# Editing a nanobody against an HTH MarR-type protein

The target is an HTH MarR-type domain-containing protein from Eubacteriales: MSEIKHIGRKINILSHKIKRRIGKVSLEYGISSMQAKILGYIFHQAPKRDIFQKTIEEEFDIRRSSVTSVLSLMEKNGLIERVSVCEDARLKKIILTDKGIEVHKSVYKEIEIVESIIYDSLSKEELELFSEILERLSKKIAD

The starting binder is a 113-residue nanobody: EVQLVESGGGVVQPGGSLRLSCVASRITYRLGLIAWYRQTPGNQRDWLATIEFSGDTAYADSVKGRFTVSRDNAKNTVYLQMNSLRPEDTALYYCRDDIRNYWGQGTLVTVSS

Backbone model:
Amino acid sequence: MSEIKHIGRKINILSHKIKRRIGKVSLEYGISSMQAKILGYIFHQAPKRDIFQKTIEEEFDIRRSSVTSVLSLMEKNGLIERVSVCEDARLKKIILTDKGIEVHKSVYKEIEIVESIIYDSLSKEELELFSEILERLSKKIAD
Amino acid sequence: EVQLVESGGGVVQPGGSLRLSCVASRITYRLGLIAWYRQTPGNQRDWLATIEFSGDTAYADSVKGRFTVSRDNAKNTVYLQMNSLRPEDTALYYCRDDIRNYWGQGTLVTVSS
Repeated sequence: MSEIKHIGRKINILSHKIKRRIGKVSLEYGISSMQAKILGYIFHQAPKRDIFQKTIEEEFDIRRSSVTSVLSLMEKNGLIERVSVCEDARLKKIILTDKGIEVHKSVYKEIEIVESIIYDSLSKEELELFSEILERLSKKIAD
Repeated sequence: EVQLVESGGGVVQPGGSLRLSCVASRITYRLGLIAWYRQTPGNQRDWLATIEFSGDTAYADSVKGRFTVSRDNAKNTVYLQMNSLRPEDTALYYCRDDIRNYWGQGTLVTVSS
């Protein structure tokens, strides 16, 4: 019977391989991993709700000053815009520009390729169990 | 070139149900992030619902609770289940790969007594 060893290390190695594959696309567009994550968050959440800086702070659990710096750079580089919400000029929502959408779509295509590889590599039963295991471990290791 | 193909449209009475299907024209193209839209004459296409490859979904307020988007990745098919149909749901219904910008030609849904 073979021993099951180094599970945490195996998870880290797999995660690194995924991040490296997707990160090549982000590097082509000259954006950081955090910028790519924020673009994706805005893209997928915008149909559901307005996105403000505080929304991003809470979602990513990062300090306000760090979010301010990243968003300012993203805005300077034409990836996002801040637009006033109706009658309150002090309240500004964050939207993607056409450039920001294009960058995210290129990254997302690679994400879909990775998901397809995983889907094709496992049986339906393995996928269901693996998904449950990942969620359970993620909850246990939180923090 | 990939095209999406909608089916399942037709004529139904108010309160009825229809299920639309979205497939790809090429067997080698796997459906990714798919959104459903509808269009009435003279108007822009309205977003209704989105489903990611993972199964995560989002809905426009106008259809929440009545429409359900789902997918069967083994069959490479996305569905839009439309329940409690109203005359104002009469439109041409499209699926779209929102990442790659592939559209279908649409399937007509008519809700009338």

The site lies on the target's helices. The binder's CDR3 meets target F43, K105, Y108, K109 and E112, while CDR1 reaches Y108, E112 and D120. CDR2 touches target K48, Y108, E115, S116 and Y119, and the framework rests against P47 and Y119.

Every structure and binding outcome here is computed, and none is measured. Numbering is sequential along each chain, with no antibody scheme. Each variant edits the binder and is compared with the working design, the best one so far.

1. With E52->A in CDR2, the target is predicted to be engaged far worse than by the starting design. Binder E52 hydrogen-bonds to target Y108, whereas the alanine variant has no reliable pose. A methyl group cannot accept a hydrogen bond, which probably explains the loss.

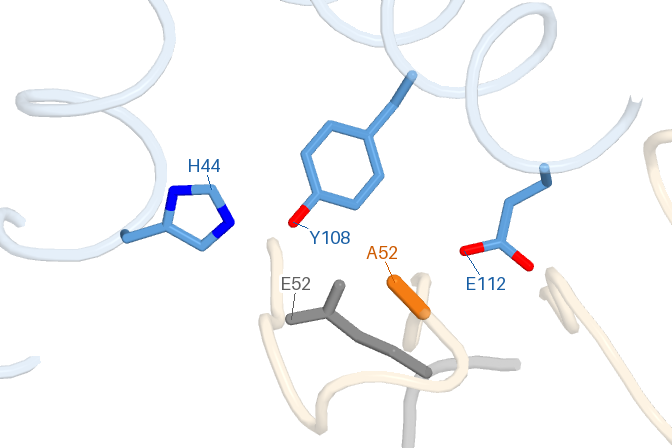
E52->A beside target H44, Y108 and E112, with the old side chain gray, the new one orange and target residues blue. In every panel, a dashed line is a polar contact in that particular model; the discussion ignores those that don't recur across predictions.

2. With G32->L in CDR1, the modelled association deteriorates sharply. Binder G32 only grazes target E112, and with leucine the binder's placement becomes uncertain. So faint a contact explains little, but the loop may need glycine's small size or backbone freedom.

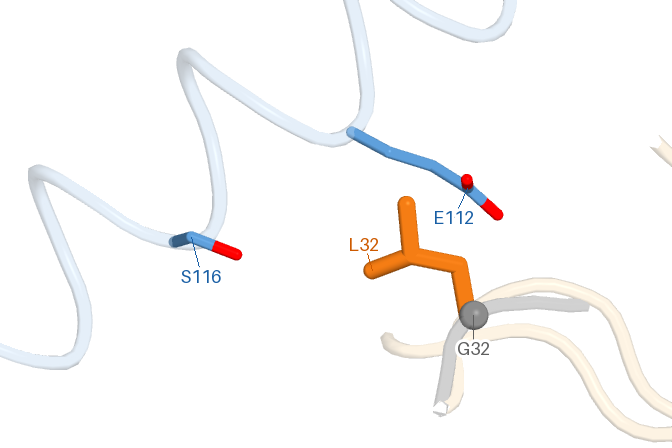
G32->L overlaid on the earlier pose, near target E112 and S116.

3. As a result of L33->P in CDR1, much predicted affinity is lost. Binder L33 lies against target Y108 and makes a backbone hydrogen bond to E112; the proline variant finds no dependable pose. Proline lacks a backbone NH and has a shorter reach, so it may upset both interactions.

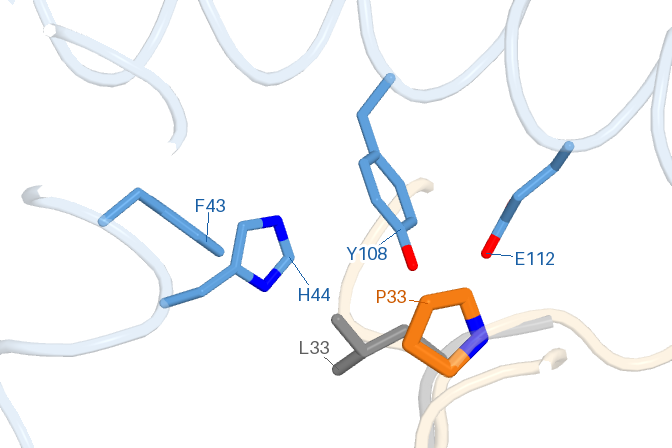
L33->P overlaid on the earlier pose, near target F43, H44, Y108 and E112.

4. With N101->D in CDR3, the target is predicted to be engaged far better. The asparagine's hydrogen bond to target K105 becomes a salt bridge. Aspartate keeps nearly the same shape while adding a charge opposite to the lysine's, the likely source of the gain. This variant becomes the working design.

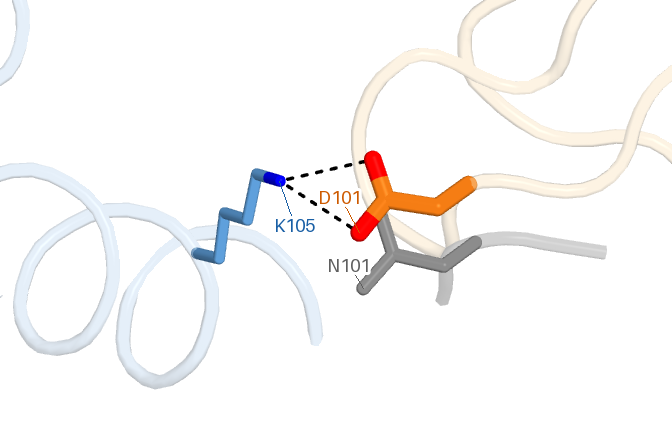
N101->D beside target K105.

5. With E52->A, now alongside D101, the computed association again deteriorates severely. Binder E52 still hydrogen-bonds to target Y108 in the working design, and without the glutamate no convincing pose emerges. The new salt bridge apparently cannot compensate.

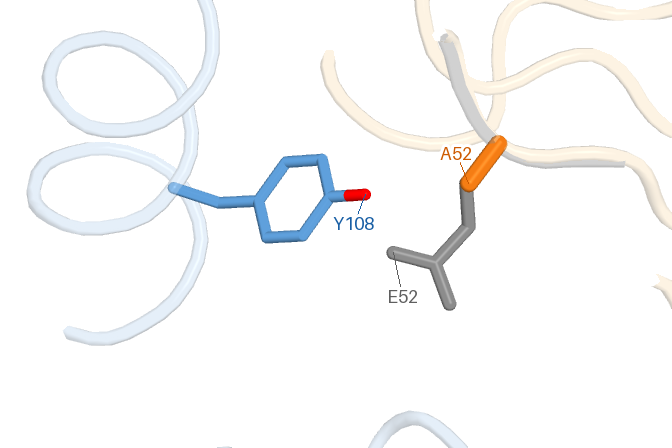
E52->A overlaid on the earlier pose, near target Y108.

6. As a result of G32->L on the D101 background, predicted affinity falls steeply. Glycine's light touch on target E112 again gives way to an uncertain pose. A position that makes little contact does not necessarily have room for a large side chain.

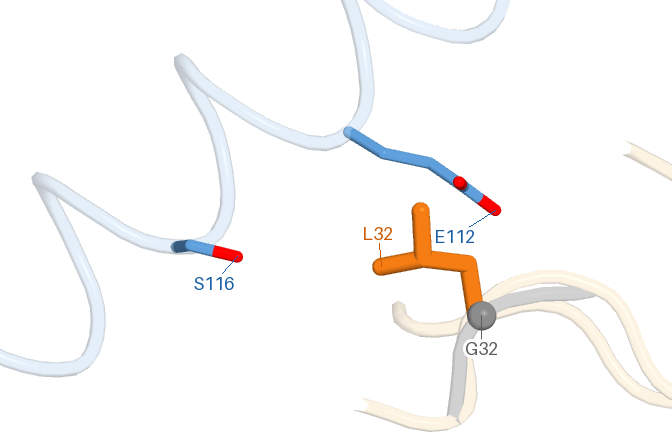
G32->L overlaid on the earlier pose, with target E112 and S116.

7. With L33->P added to the working design, the target is predicted to be engaged far worse. Leucine's packing on target Y108 and its backbone bond to E112 leave no trustworthy pose behind them. Proline changes side chain and backbone together, so their shares cannot be separated.

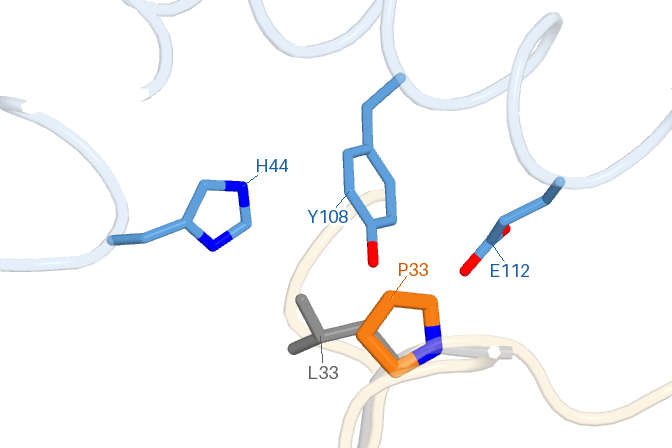
L33->P overlaid on the earlier pose, near target H44, Y108 and E112.

8. With D101->Y in CDR3, the modelled association deteriorates greatly. Aspartate forms a salt bridge with target K105, while tyrosine leaves the complex without a reliable arrangement. The charge is gone, and since neutral asparagine does allow a pose, the ring's bulk may be an added problem.

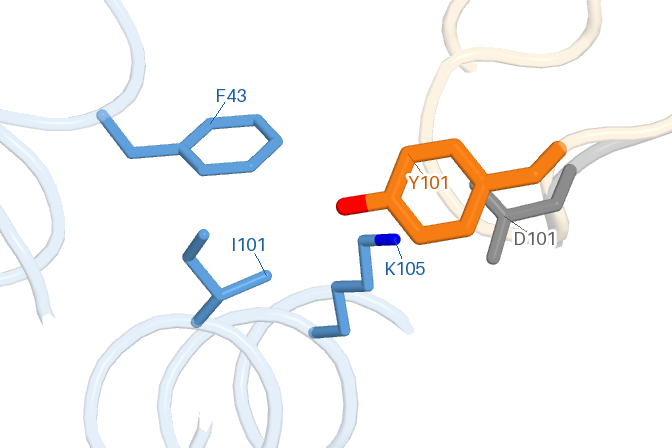
D101->Y overlaid on the earlier pose, near target F43, I101 and K105.

9. As a result of I99->L in CDR3, a great deal of predicted affinity is lost. Binder I99 nestles among target F43, K105, Y108 and K109, but the leucine variant cannot be placed with confidence. The two side chains match in size and differ in branching, which suggests that this spot demands a precise shape.

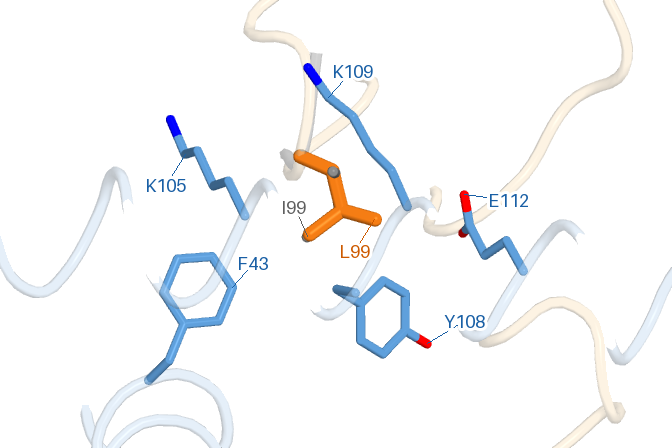
I99->L overlaid on the earlier pose, near target F43, K105, Y108, K109 and E112.

10. With D101->S, the target is predicted to be engaged worse than by the working design. The salt bridge to target K105 reverts to a hydrogen bond. Like asparagine, serine is a workable polar partner for the lysine, but aspartate's charge appears to add more.

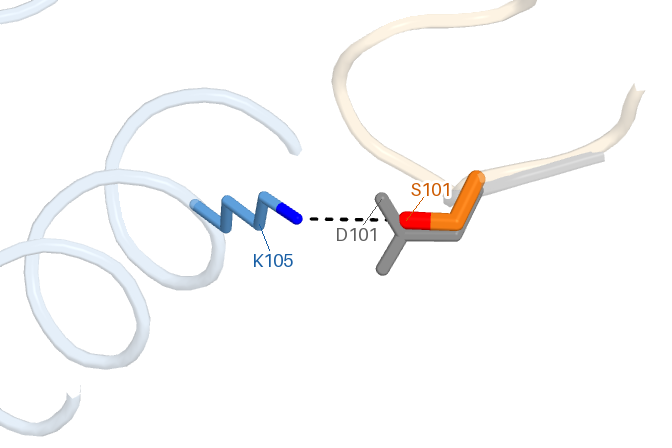
D101->S beside target K105.

11. With F53->N in CDR2, the computed association deteriorates badly. The binder's phenylalanine lies across target E115, S116 and Y119, and the asparagine variant has no clear pose. A small polar amide probably cannot replace the ring's broad packing surface.

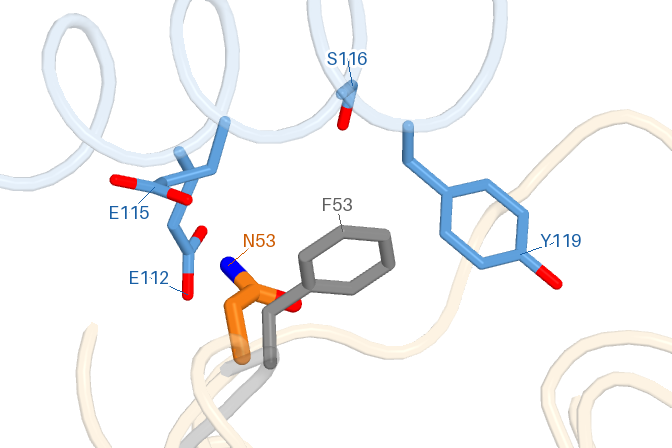
F53->N overlaid on the earlier pose, near target E112, E115, S116 and Y119.

12. As a result of R100->Y in CDR3, predicted affinity drops by a wide margin. Arginine both leans on target K109 and forms a salt bridge with E112, whereas tyrosine keeps only the packing. This points to the positive charge as a major contribution of the position.

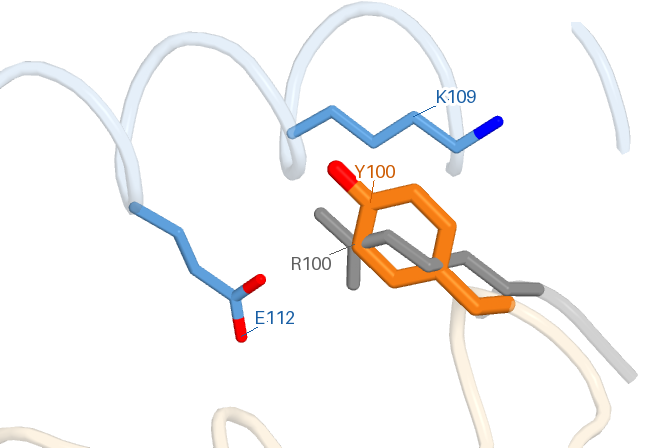
R100->Y beside target K109 and E112.

13. With D98->A in CDR3, the target is predicted to be engaged about as well as before. Binder D98 starts out with a backbone hydrogen bond to target K105, but in the working design it merely brushes F43 and K105, as does alanine. The side chain seems to add little, and with no clear gain D98 stays.

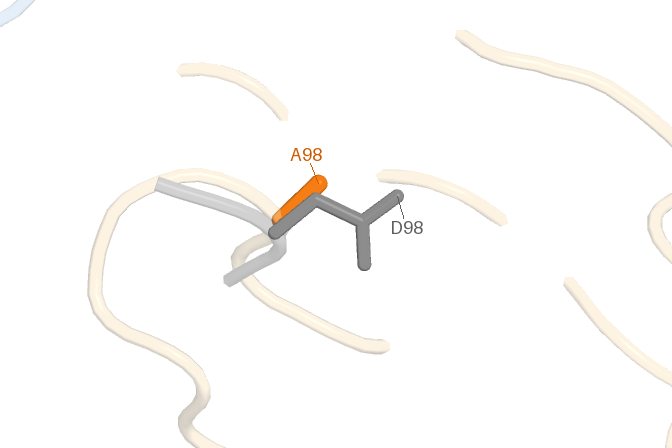
D98->A, with no target residue close enough to be drawn.

14. With A58->E in CDR2, the modelled association improves. Binder A58 touches target K48 in the starting design but has no consistent contact in the working design. Glutamate packs against that lysine and forms a salt bridge with it, so reach and charge plausibly both help. Elsewhere, binder R96 no longer sits close to the like-charged target K105, which may contribute. This variant becomes the working design.

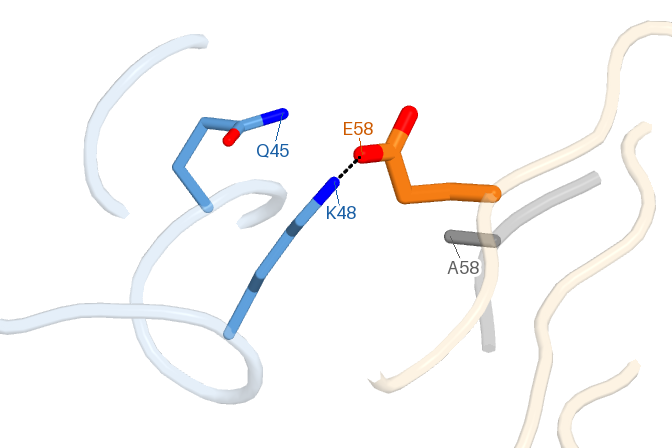
A58->E beside target Q45 and K48.

15. As a result of I99->V, much of the predicted affinity is lost. Isoleucine's fit against target F43, K105, Y108 and K109 gives way to an unreliable pose. Valine keeps the branching but is a carbon shorter. Taken with the leucine result, this suggests that length and branching both matter.

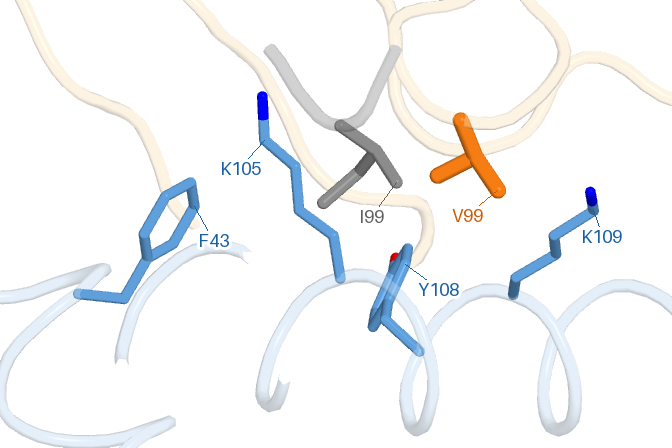
I99->V beside target F43, K105, Y108 and K109.

16. With S54->E in CDR2, the target is predicted to be engaged far worse. Binder S54 only skims target E115, and the glutamate variant has no settled pose. A longer, negative side chain next to an acidic residue could cause repulsion or crowding, though the contacts establish neither.

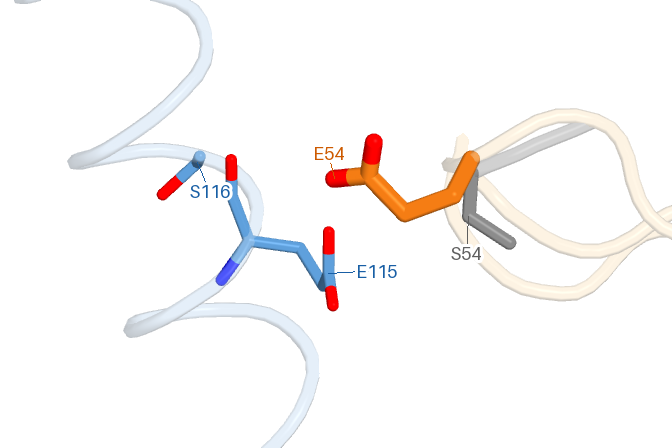
S54->E overlaid on the earlier pose, near target E115 and S116.

17. With I99->A, the computed association deteriorates drastically. Alanine removes most of the side chain that lies against target F43, K105, Y108 and K109, and no credible pose results. Like leucine and valine, it presumably fails to fill this space as isoleucine does.

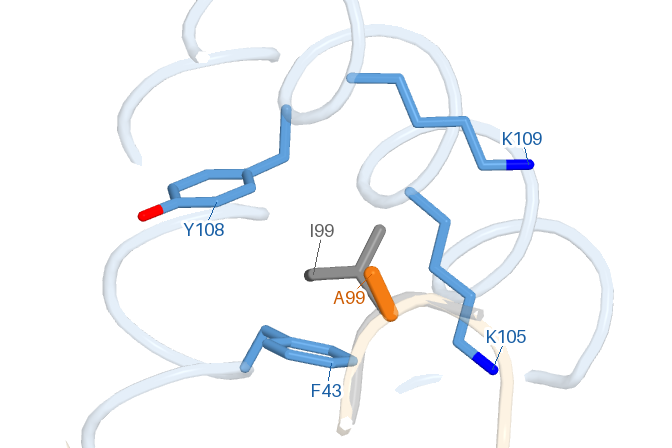
I99->A overlaid on the earlier pose, near target F43, K105, Y108 and K109.

The best design carries N101->D and A58->E. It has a confidently modelled interface and is predicted to bind far better than the starting nanobody.

Final sequence: EVQLVESGGGVVQPGGSLRLSCVASRITYRLGLIAWYRQTPGNQRDWLATIEFSGDTEYADSVKGRFTVSRDNAKNTVYLQMNSLRPEDTALYYCRDDIRDYWGQGTLVTVSS

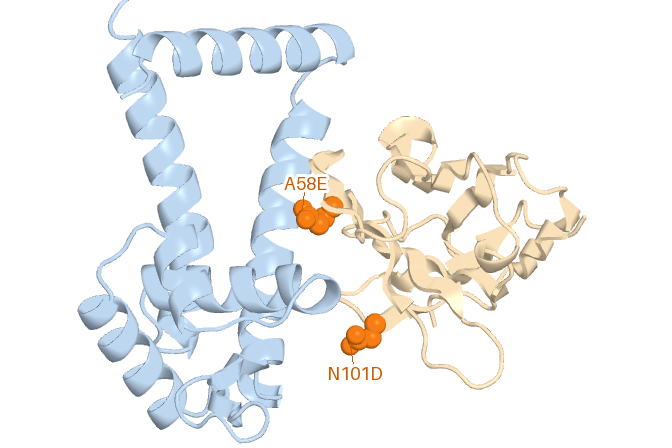
The whole final complex, with the target pale blue, the binder pale orange and the side chains changed by N101->D and A58->E as orange spheres.

Against this target, the predictions favor opposite charges placed around a closely fitted core. That core needs isoleucine at binder position 99, against target F43, K105, Y108 and K109. It also favors binder L33 packing on target Y108, E52 hydrogen-bonding to the same tyrosine, and the ring of F53 over target E115, S116 and Y119.

Around the core, the preferred binder residues are acidic at 101 and 58, facing target K105 and K48, and basic at 100, facing target E112. The model also shows binder R30 pairing with target D120, W47 against P47 and K48, and N73 and A74 meeting Y119, while binder K64 lies near the like-charged target K48. No variant tests those positions.

The predictions argue against reshaping or shortening I99, putting proline at 33, and giving up the ring at 53 or the charged groups at 52, 100 and 101. They also disfavor leucine at 32 and glutamate at 54, where the existing small residues hardly touch the target. Added negative charge is favored where a target lysine is within reach, and is best avoided beside target E115.